Biochemist: The target is a cell wall protein from Botryosphaeriaceae, with this sequence: MKTTAIFASALACAGGALAAEDTFKLIATGSGSSIDGKYLKVNAGFFYIGKETNSTCGDIAPVFEGGNEGWLAMYANGEQNQQQVYADISGATDGLLSYTGPIVEATNPDHVTDQFSRAADGKLSYADSNWLACPQATGEYLVYPEKAYGSPVGKDKCTAFDITTKKVRTPKVVCVYQ

The starting minibinder is: DEVEKMLENLKKLFEIFKKEPKLDKELAIEINSKFLKAFHKAQIKGREEIYEELMKLKKEFLRVYKEKKKSQ

In silico complex, binder last:
Amino acid sequence: MKTTAIFASALACAGGALAAEDTFKLIATGSGSSIDGKYLKVNAGFFYIGKETNSTCGDIAPVFEGGNEGWLAMYANGEQNQQQVYADISGATDGLLSYTGPIVEATNPDHVTDQFSRAADGKLSYADSNWLACPQATGEYLVYPEKAYGSPVGKDKCTAFDITTKKVRTPKVVCVYQ
Amino acid sequence: DEVEKMLENLKKLFEIFKKEPKLDKELAIEINSKFLKAFHKAQIKGREEIYEELMKLKKEFLRVYKEKKKSQ
Repeated sequence: MKTTAIFASALACAGGALAAEDTFKLIATGSGSSIDGKYLKVNAGFFYIGKETNSTCGDIAPVFEGGNEGWLAMYANGEQNQQQVYADISGATDGLLSYTGPIVEATNPDHVTDQFSRAADGKLSYADSNWLACPQATGEYLVYPEKAYGSPVGKDKCTAFDITTKKVRTPKVVCVYQ
Repeated sequence: DEVEKMLENLKKLFEIFKKEPKLDKELAIEINSKFLKAFHKAQIKGREEIYEELMKLKKEFLRVYKEKKKSQ
């Protein structure tokens, strides 16, 4: 019934305009390697360390919100069709951390959107697991949740690391990530 | 080459999508899914030129999608 959706929309509007938003960037930490201190960036549906972001705002470190109720999303200032972060457990991408496109409406049960959490110390997890940064021939790293990693190469080739959520000021503009 | 074949298949699907007078949402979802797979394969194989060709094609696909959506 569409009535429930209308009521939920009104509640969302009432809450969003007055609250300080908890928006953050993602920083690699805890690896003991040169990736520590670098922002995670996004390109063509995937998360990277050492590759430029492809967005309508250019090459920026993306800004996120959520992580407290299982979901994680790109900041959208309350706009519709917010880009959601997910772990791909379908086998199609070897378990990559990914995000939805701006025009796609398909639901996929193998794109897990509801197991993200932020610890009290600001660390992000997927399904209570850590993260892998797996080096690419071109010098950047692809980011996988360790629990979802399908092992296209052995884990010993990858760098285990923490993702730390670093609070930032709420952006004035909404970026669309490609 | 597997990645080159993926790119050529996407070009063919995009031409079908573009020629269809109405927005074919099911085909658009298929094309988007195939882009994701193609970008992944191009990335892990280190095929930077094909990755960039895929990005150019995707930008055109998104532009045509937006045009068709406005025409509904």

Structural biologist: Every structure and binding outcome here is a prediction, with no measurement behind it.

Biochemist: The first trial makes the edit I44V in the binder. Is it predicted to strengthen or weaken binding?

Structural biologist: Neither; predicted binding stays about the same. On helix 2, isoleucine and valine alike only graze target Q136 and L142, so the missing carbon probably contributes little. The starting sequence remains the working design.

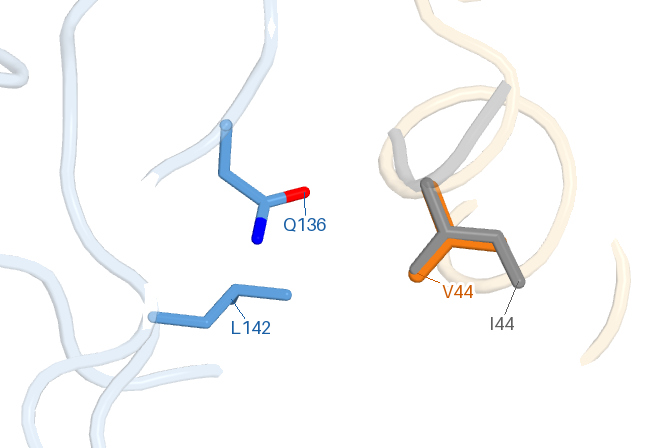
Binder edit I44V beside target Q136 and L142, with the old side chain gray, the new one orange and target residues blue. These views use one predicted model apiece and draw its polar contacts as dashes; the description keeps to bonds found in a majority of the models.

Biochemist: Does predicted binding survive L36R with Q43L intact?

Structural biologist: No, it weakens. On helix 2, R36 keeps leucine's contact with target F46, adding hydrogen bonds to Y86 and S98 and a salt bridge to D88. Binder L43 still rests against target Y48 and L142, but lacks glutamine's hydrogen bonds to Y48, Q136 and E140. Either edit could be responsible, and neither is kept.

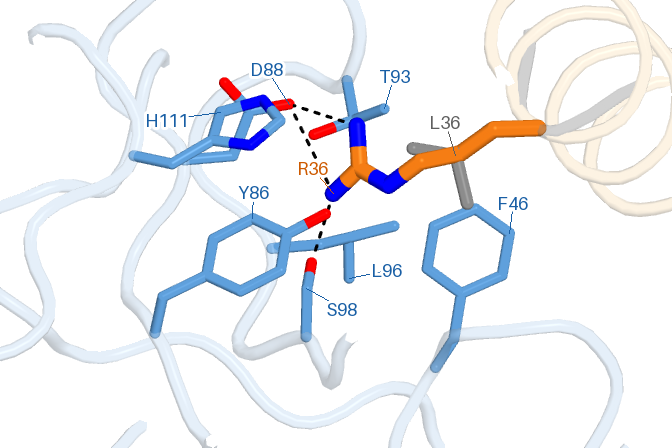
Binder edit L36R with target F46, Y86, D88 and S98.

Biochemist: Can a variant with Q43D and E48D out-bind the working design?

Structural biologist: No, it is predicted to fall short. Binder D43 still hydrogen-bonds to target Y48, but loses the bonds to Q136 and E140 and brings a negative charge near E140. On helix 3, D48 touches target T138 as glutamate does. Shorter reach at position 43 may matter, though the paired edits leave that uncertain.

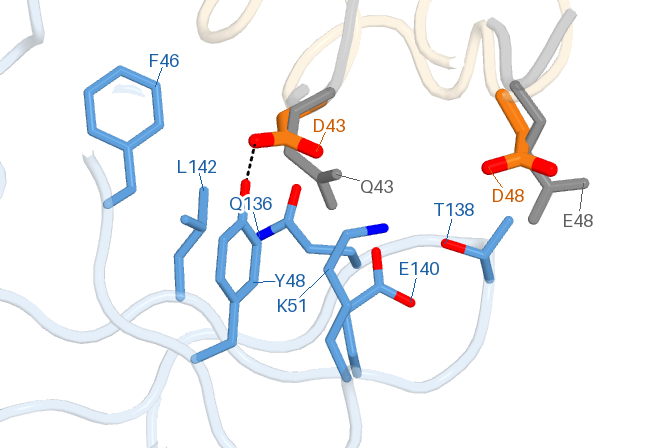
Binder edits Q43D and E48D near target Y48, Q136, T138 and E140.

Biochemist: True or false: the N32E variant and the working design bind about equally?

Structural biologist: False; the variant is predicted to bind better. Asparagine at this helix 2 position contacts only target V104. Glutamate also lies against G101 and I103 in that target loop and hydrogen-bonds to the backbone of I103 and V104. Its longer reach and a carboxylate suited to backbone NH groups may explain the gain. N32E joins the working design.

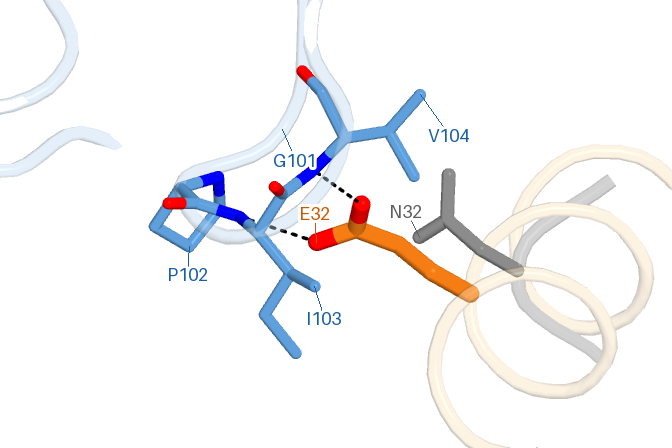
Binder edit N32E beside target G101, P102, I103 and V104.

Biochemist: Is binding gained or reduced with Y51F?

Structural biologist: Reduced, in the prediction. Y51, on helix 3, hydrogen-bonds to target N43 and Y48 and packs against N43 and K51. Phenylalanine lacks the hydroxyl, loses those contacts and meets target A44 instead. The hydroxyl seems to secure the ring in this polar patch, so tyrosine stays.

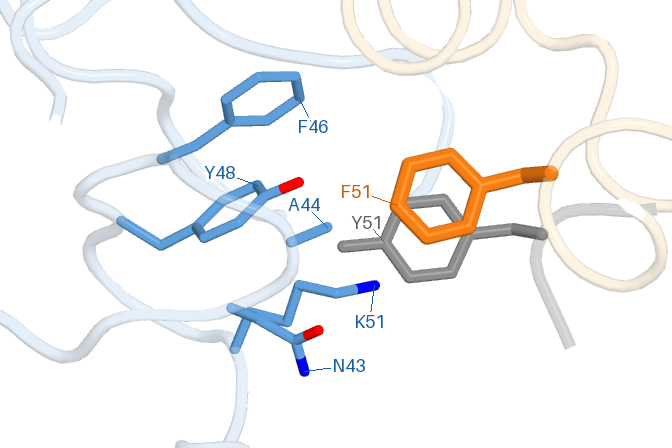
Binder edit Y51F among target N43, A44, Y48 and K51.

Biochemist: Is Q43E predicted to strengthen or weaken binding?

Structural biologist: Neither; predicted binding is much the same. Binder E43 keeps the hydrogen bond to target Y48 and the packing with Y48 and L142. Losing the bonds to Q136 and E140, and placing a like charge near E140, apparently costs little overall. The working design keeps glutamine.

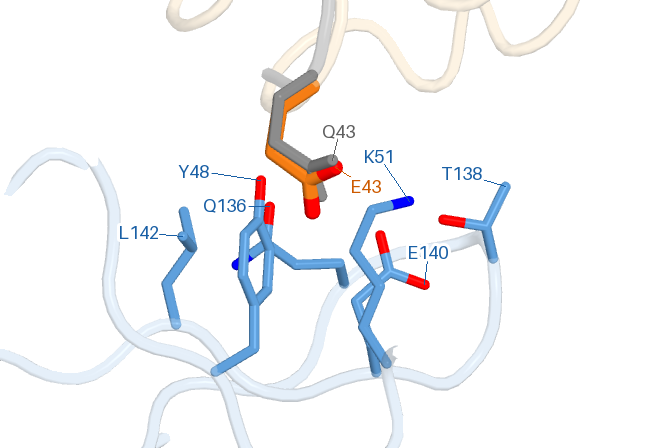
Binder edit Q43E with target Y48, Q136, E140 and L142.

Biochemist: Does binding survive E32P with L36M intact?

Structural biologist: Yes, it is predicted to hold. Binder P32 touches only target V104, giving up glutamate's bonds to the loop backbone, while M36 sits against target G45 and F46 as leucine does. Those bonds are evidently dispensable in this pairing, and the contacts don't show what compensates. Neither edit is adopted.

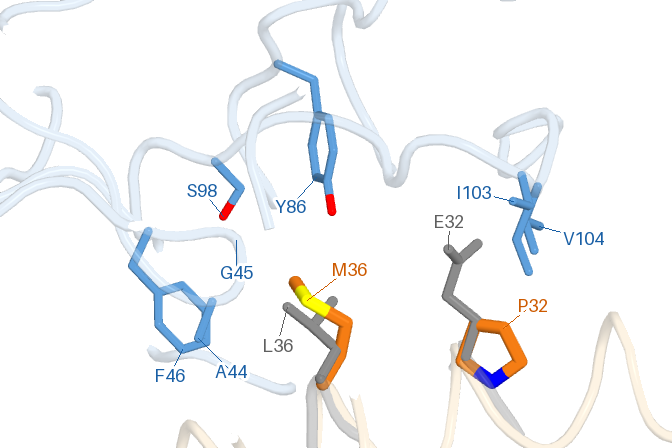
Binder edits L36M and E32P with target G45, F46, I103 and V104.

Biochemist: Can the Q43I variant out-bind the working design?

Structural biologist: No, the prediction is a tie. Isoleucine loses all of glutamine's side-chain hydrogen bonds and only brushes the target around Y48 and L142. Binder H40 gains a hydrogen bond to target D94, which might offset the loss. Glutamine stays, though its bonds look less essential than their geometry suggests.

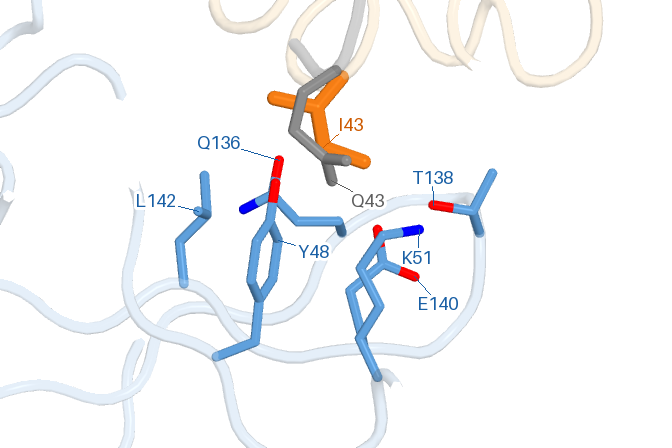
Binder edit Q43I near target Y48, Q136, E140 and L142.

Biochemist: Suppose I claim that a variant with M55A and K58V binds about as well as the working design. True or false?

Structural biologist: False; it is predicted to bind far worse. On helix 3, M55 packs against target A44 and N54, while binder K58 lightly touches target A44 and Q178. Neither shorter replacement keeps a stable contact. Losing methionine's packing is the likelier cause, but the edits aren't tested separately.

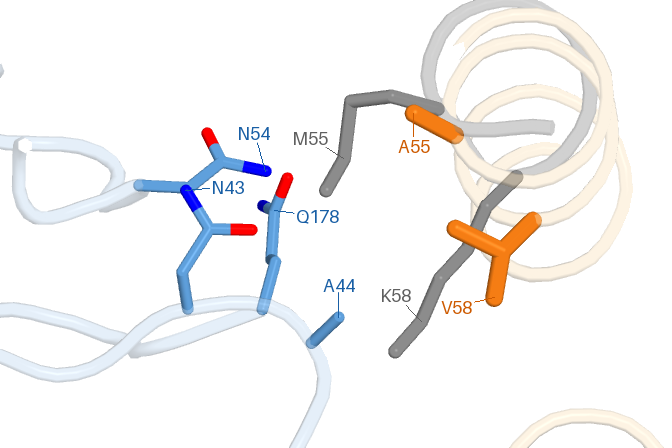
Binder edits M55A and K58V with target A44, N54 and Q178.

Biochemist: Is binding gained or reduced with A28E?

Structural biologist: Predicted binding is reduced. On helix 2, alanine skims target I103, and glutamate merely skims V104. Nearby, binder I29 loses contact with target V104, and binder E32 loses its G101 contact and its bond to the V104 backbone. A second negative charge one turn from E32 may unsettle this patch.

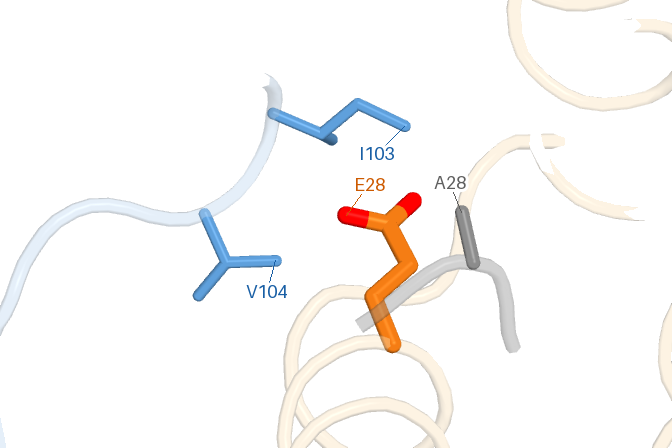
Binder edit A28E beside target I103 and V104.

Biochemist: Are L36K and F39H together predicted to strengthen or weaken binding?

Structural biologist: They are predicted to strengthen it. Binder K36 preserves the packing against target G45 and F46 and adds hydrogen bonds to Y86, S98 and the backbone of Y99. One turn along helix 2, H39 touches target A44 as phenylalanine does, while binder E32 lets go of target V104. Lysine seems well suited, with a hydrocarbon stem for the aromatic ring and an amine for the oxygens beyond, but H39 may share the credit. Both edits enter the working design.

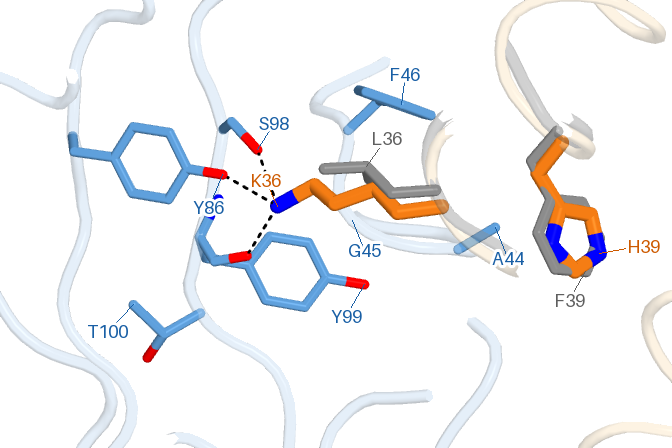
Binder edits L36K and F39H with target A44, F46, Y86, S98 and Y99.

Biochemist: Does binding survive Q43H with K69L intact?

Structural biologist: No, it is predicted to weaken sharply. Binder H43 still hydrogen-bonds to target Q136 and E140, but target Y48 loses its bonds to both binder positions 43 and 51. On helix 3, L69 gives up lysine's faint contact with target N81. The histidine ring may disturb the arrangement around Y48, though K69L cannot be cleared.

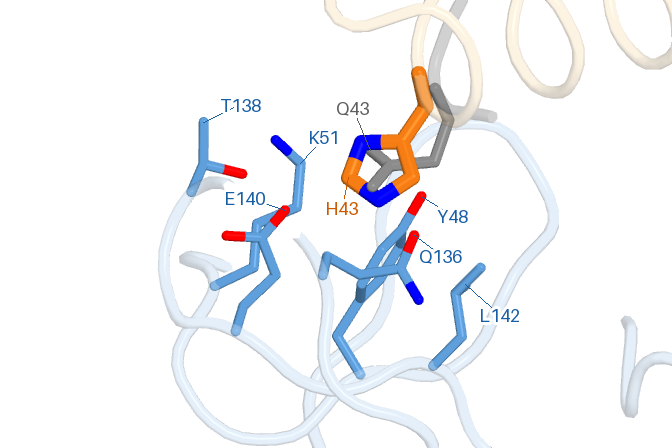
Binder edit Q43H among target Y48, Q136, E140 and L142.

Biochemist: Can a variant with K36L and H39Y out-bind the working design?

Structural biologist: No, it falls far short in the prediction. Binder L36 packs against target G45, F46 and T93 but cannot make lysine's hydrogen bonds. Binder Y39 keeps target A44 and adds F46. Elsewhere, binder E32 and Y51 lose their bonds to target I103 and N43, respectively. Extra packing seems a poor trade for these polar contacts, though each edit's share is unclear.

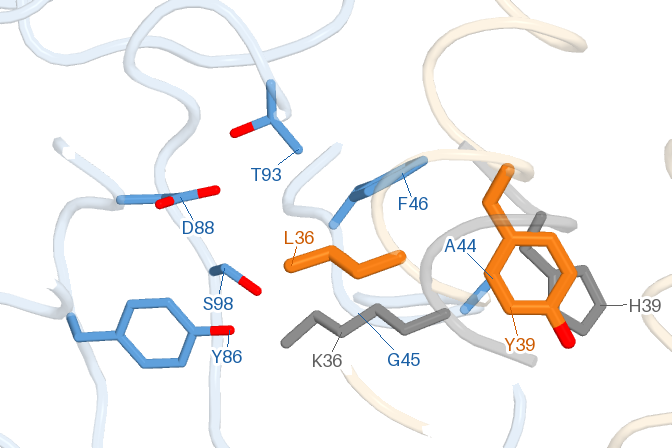
Binder edits K36L and H39Y with target A44, F46, Y86, T93 and S98.

Biochemist: True or false: the K36I variant and the working design bind about equally?

Structural biologist: False; the variant is predicted to bind worse. Isoleucine retains target F46 but loses G45 and the hydrogen bonds to Y86, S98 and Y99. Binder H39 is unchanged, so this trial shows lysine contributing in its own right, probably through its reach and its amine.

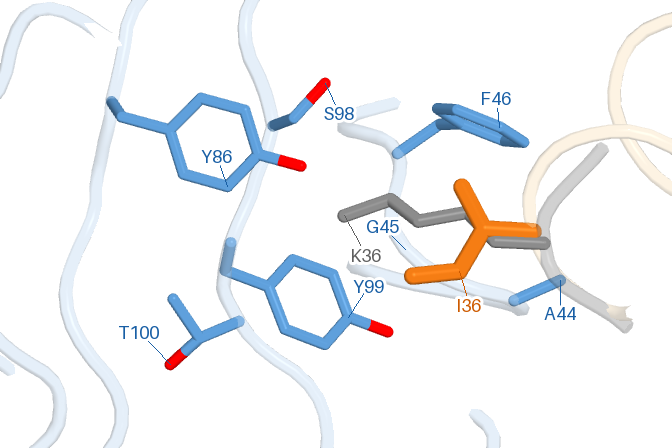
Binder edit K36I beside target G45, F46, Y86, S98 and Y99.

Biochemist: Is binding gained or reduced with I29M and Y51I?

Structural biologist: Greatly reduced, by the prediction. On helix 2, M29 trades a glancing contact with target I103 for packing against A106. Binder I51 has no lasting contact, whereas tyrosine engages target N43, A44, Y48 and K51. The binder also shifts on the target, and its E32 loses hold of target G101 and I103. Given the Y51F result, losing tyrosine is the likelier cause.

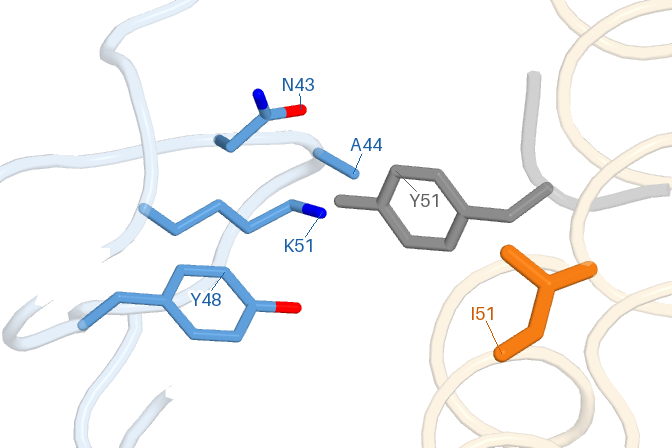
Binder edit Y51I with target N43, A44, Y48 and K51.

Biochemist: Are K25L and H40F predicted to strengthen or weaken binding?

Structural biologist: Neither; predicted binding stays about level. On helix 2, K25 has no stable contact and leucine only grazes target I103. Binder F40 keeps histidine's packing against target F46 and T93 and adds L96, suggesting that either ring fits. Neither edit is carried forward.

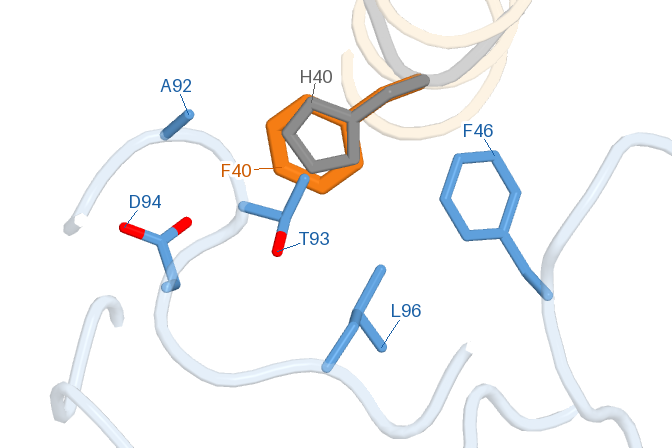
Binder edit H40F near target F46, T93 and L96.

Biochemist: Does binding survive Q43A intact?

Structural biologist: No, it is predicted to weaken. Alanine scarcely reaches target Y48 and Q136, losing glutamine's hydrogen bonds and packing. Isoleucine also lacks those bonds yet ties in an earlier working design, so side-chain bulk may matter here.

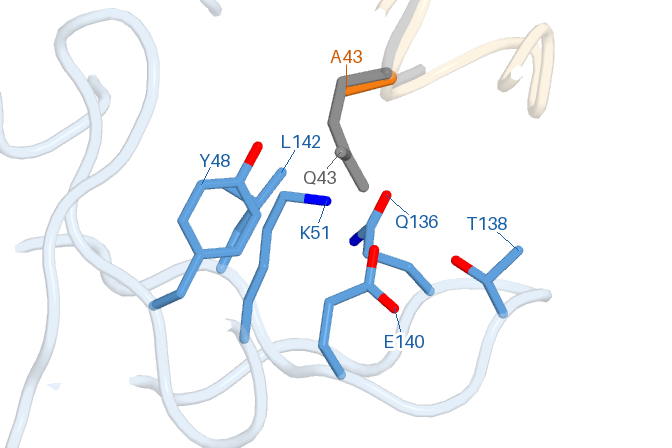
Binder edit Q43A with target Y48, Q136, E140 and L142.

Biochemist: Which design comes out best overall?

Structural biologist: The one carrying N32E, L36K and F39H, which is predicted to bind far better than the start and has a confidently modelled interface: DEVEKMLENLKKLFEIFKKEPKLDKELAIEIESKFKKAHHKAQIKGREEIYEELMKLKKEFLRVYKEKKKSQ

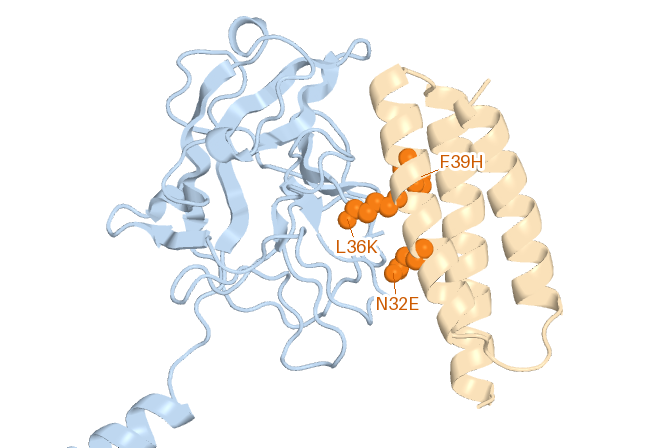
The whole final complex, with the target pale blue, the binder pale orange and the side chains changed by N32E, L36K and F39H as orange spheres.

Biochemist: So what does this target want from a binder?

Structural biologist: The predictions favor side chains on helices 2 and 3 that both pack and hydrogen-bond. The clearest cases are lysine at binder position 36, reaching past target F46 to Y86, S98 and Y99, and tyrosine at 51, bonding to target N43 and Y48. Glutamate at 32 beats asparagine against the target's I103 loop, although proline paired with M36 does about as well.

At binder position 43, glutamine, glutamate and isoleucine all serve, while variants with alanine, or with aspartate, leucine or histidine alongside another edit, fare worse. A ring at 40 and methionine at 55 appear to supply useful packing, and histidine at 39 is compatible, though never tested alone. Binder F61, L62 and Y65 cover target I103, but no trial probes them.

The predictions argue against removing the hydroxyl at 51, replacing the lysine at 36 with a branched hydrophobic residue, shortening 55 and 58 together, or putting glutamate at 28 beside E32.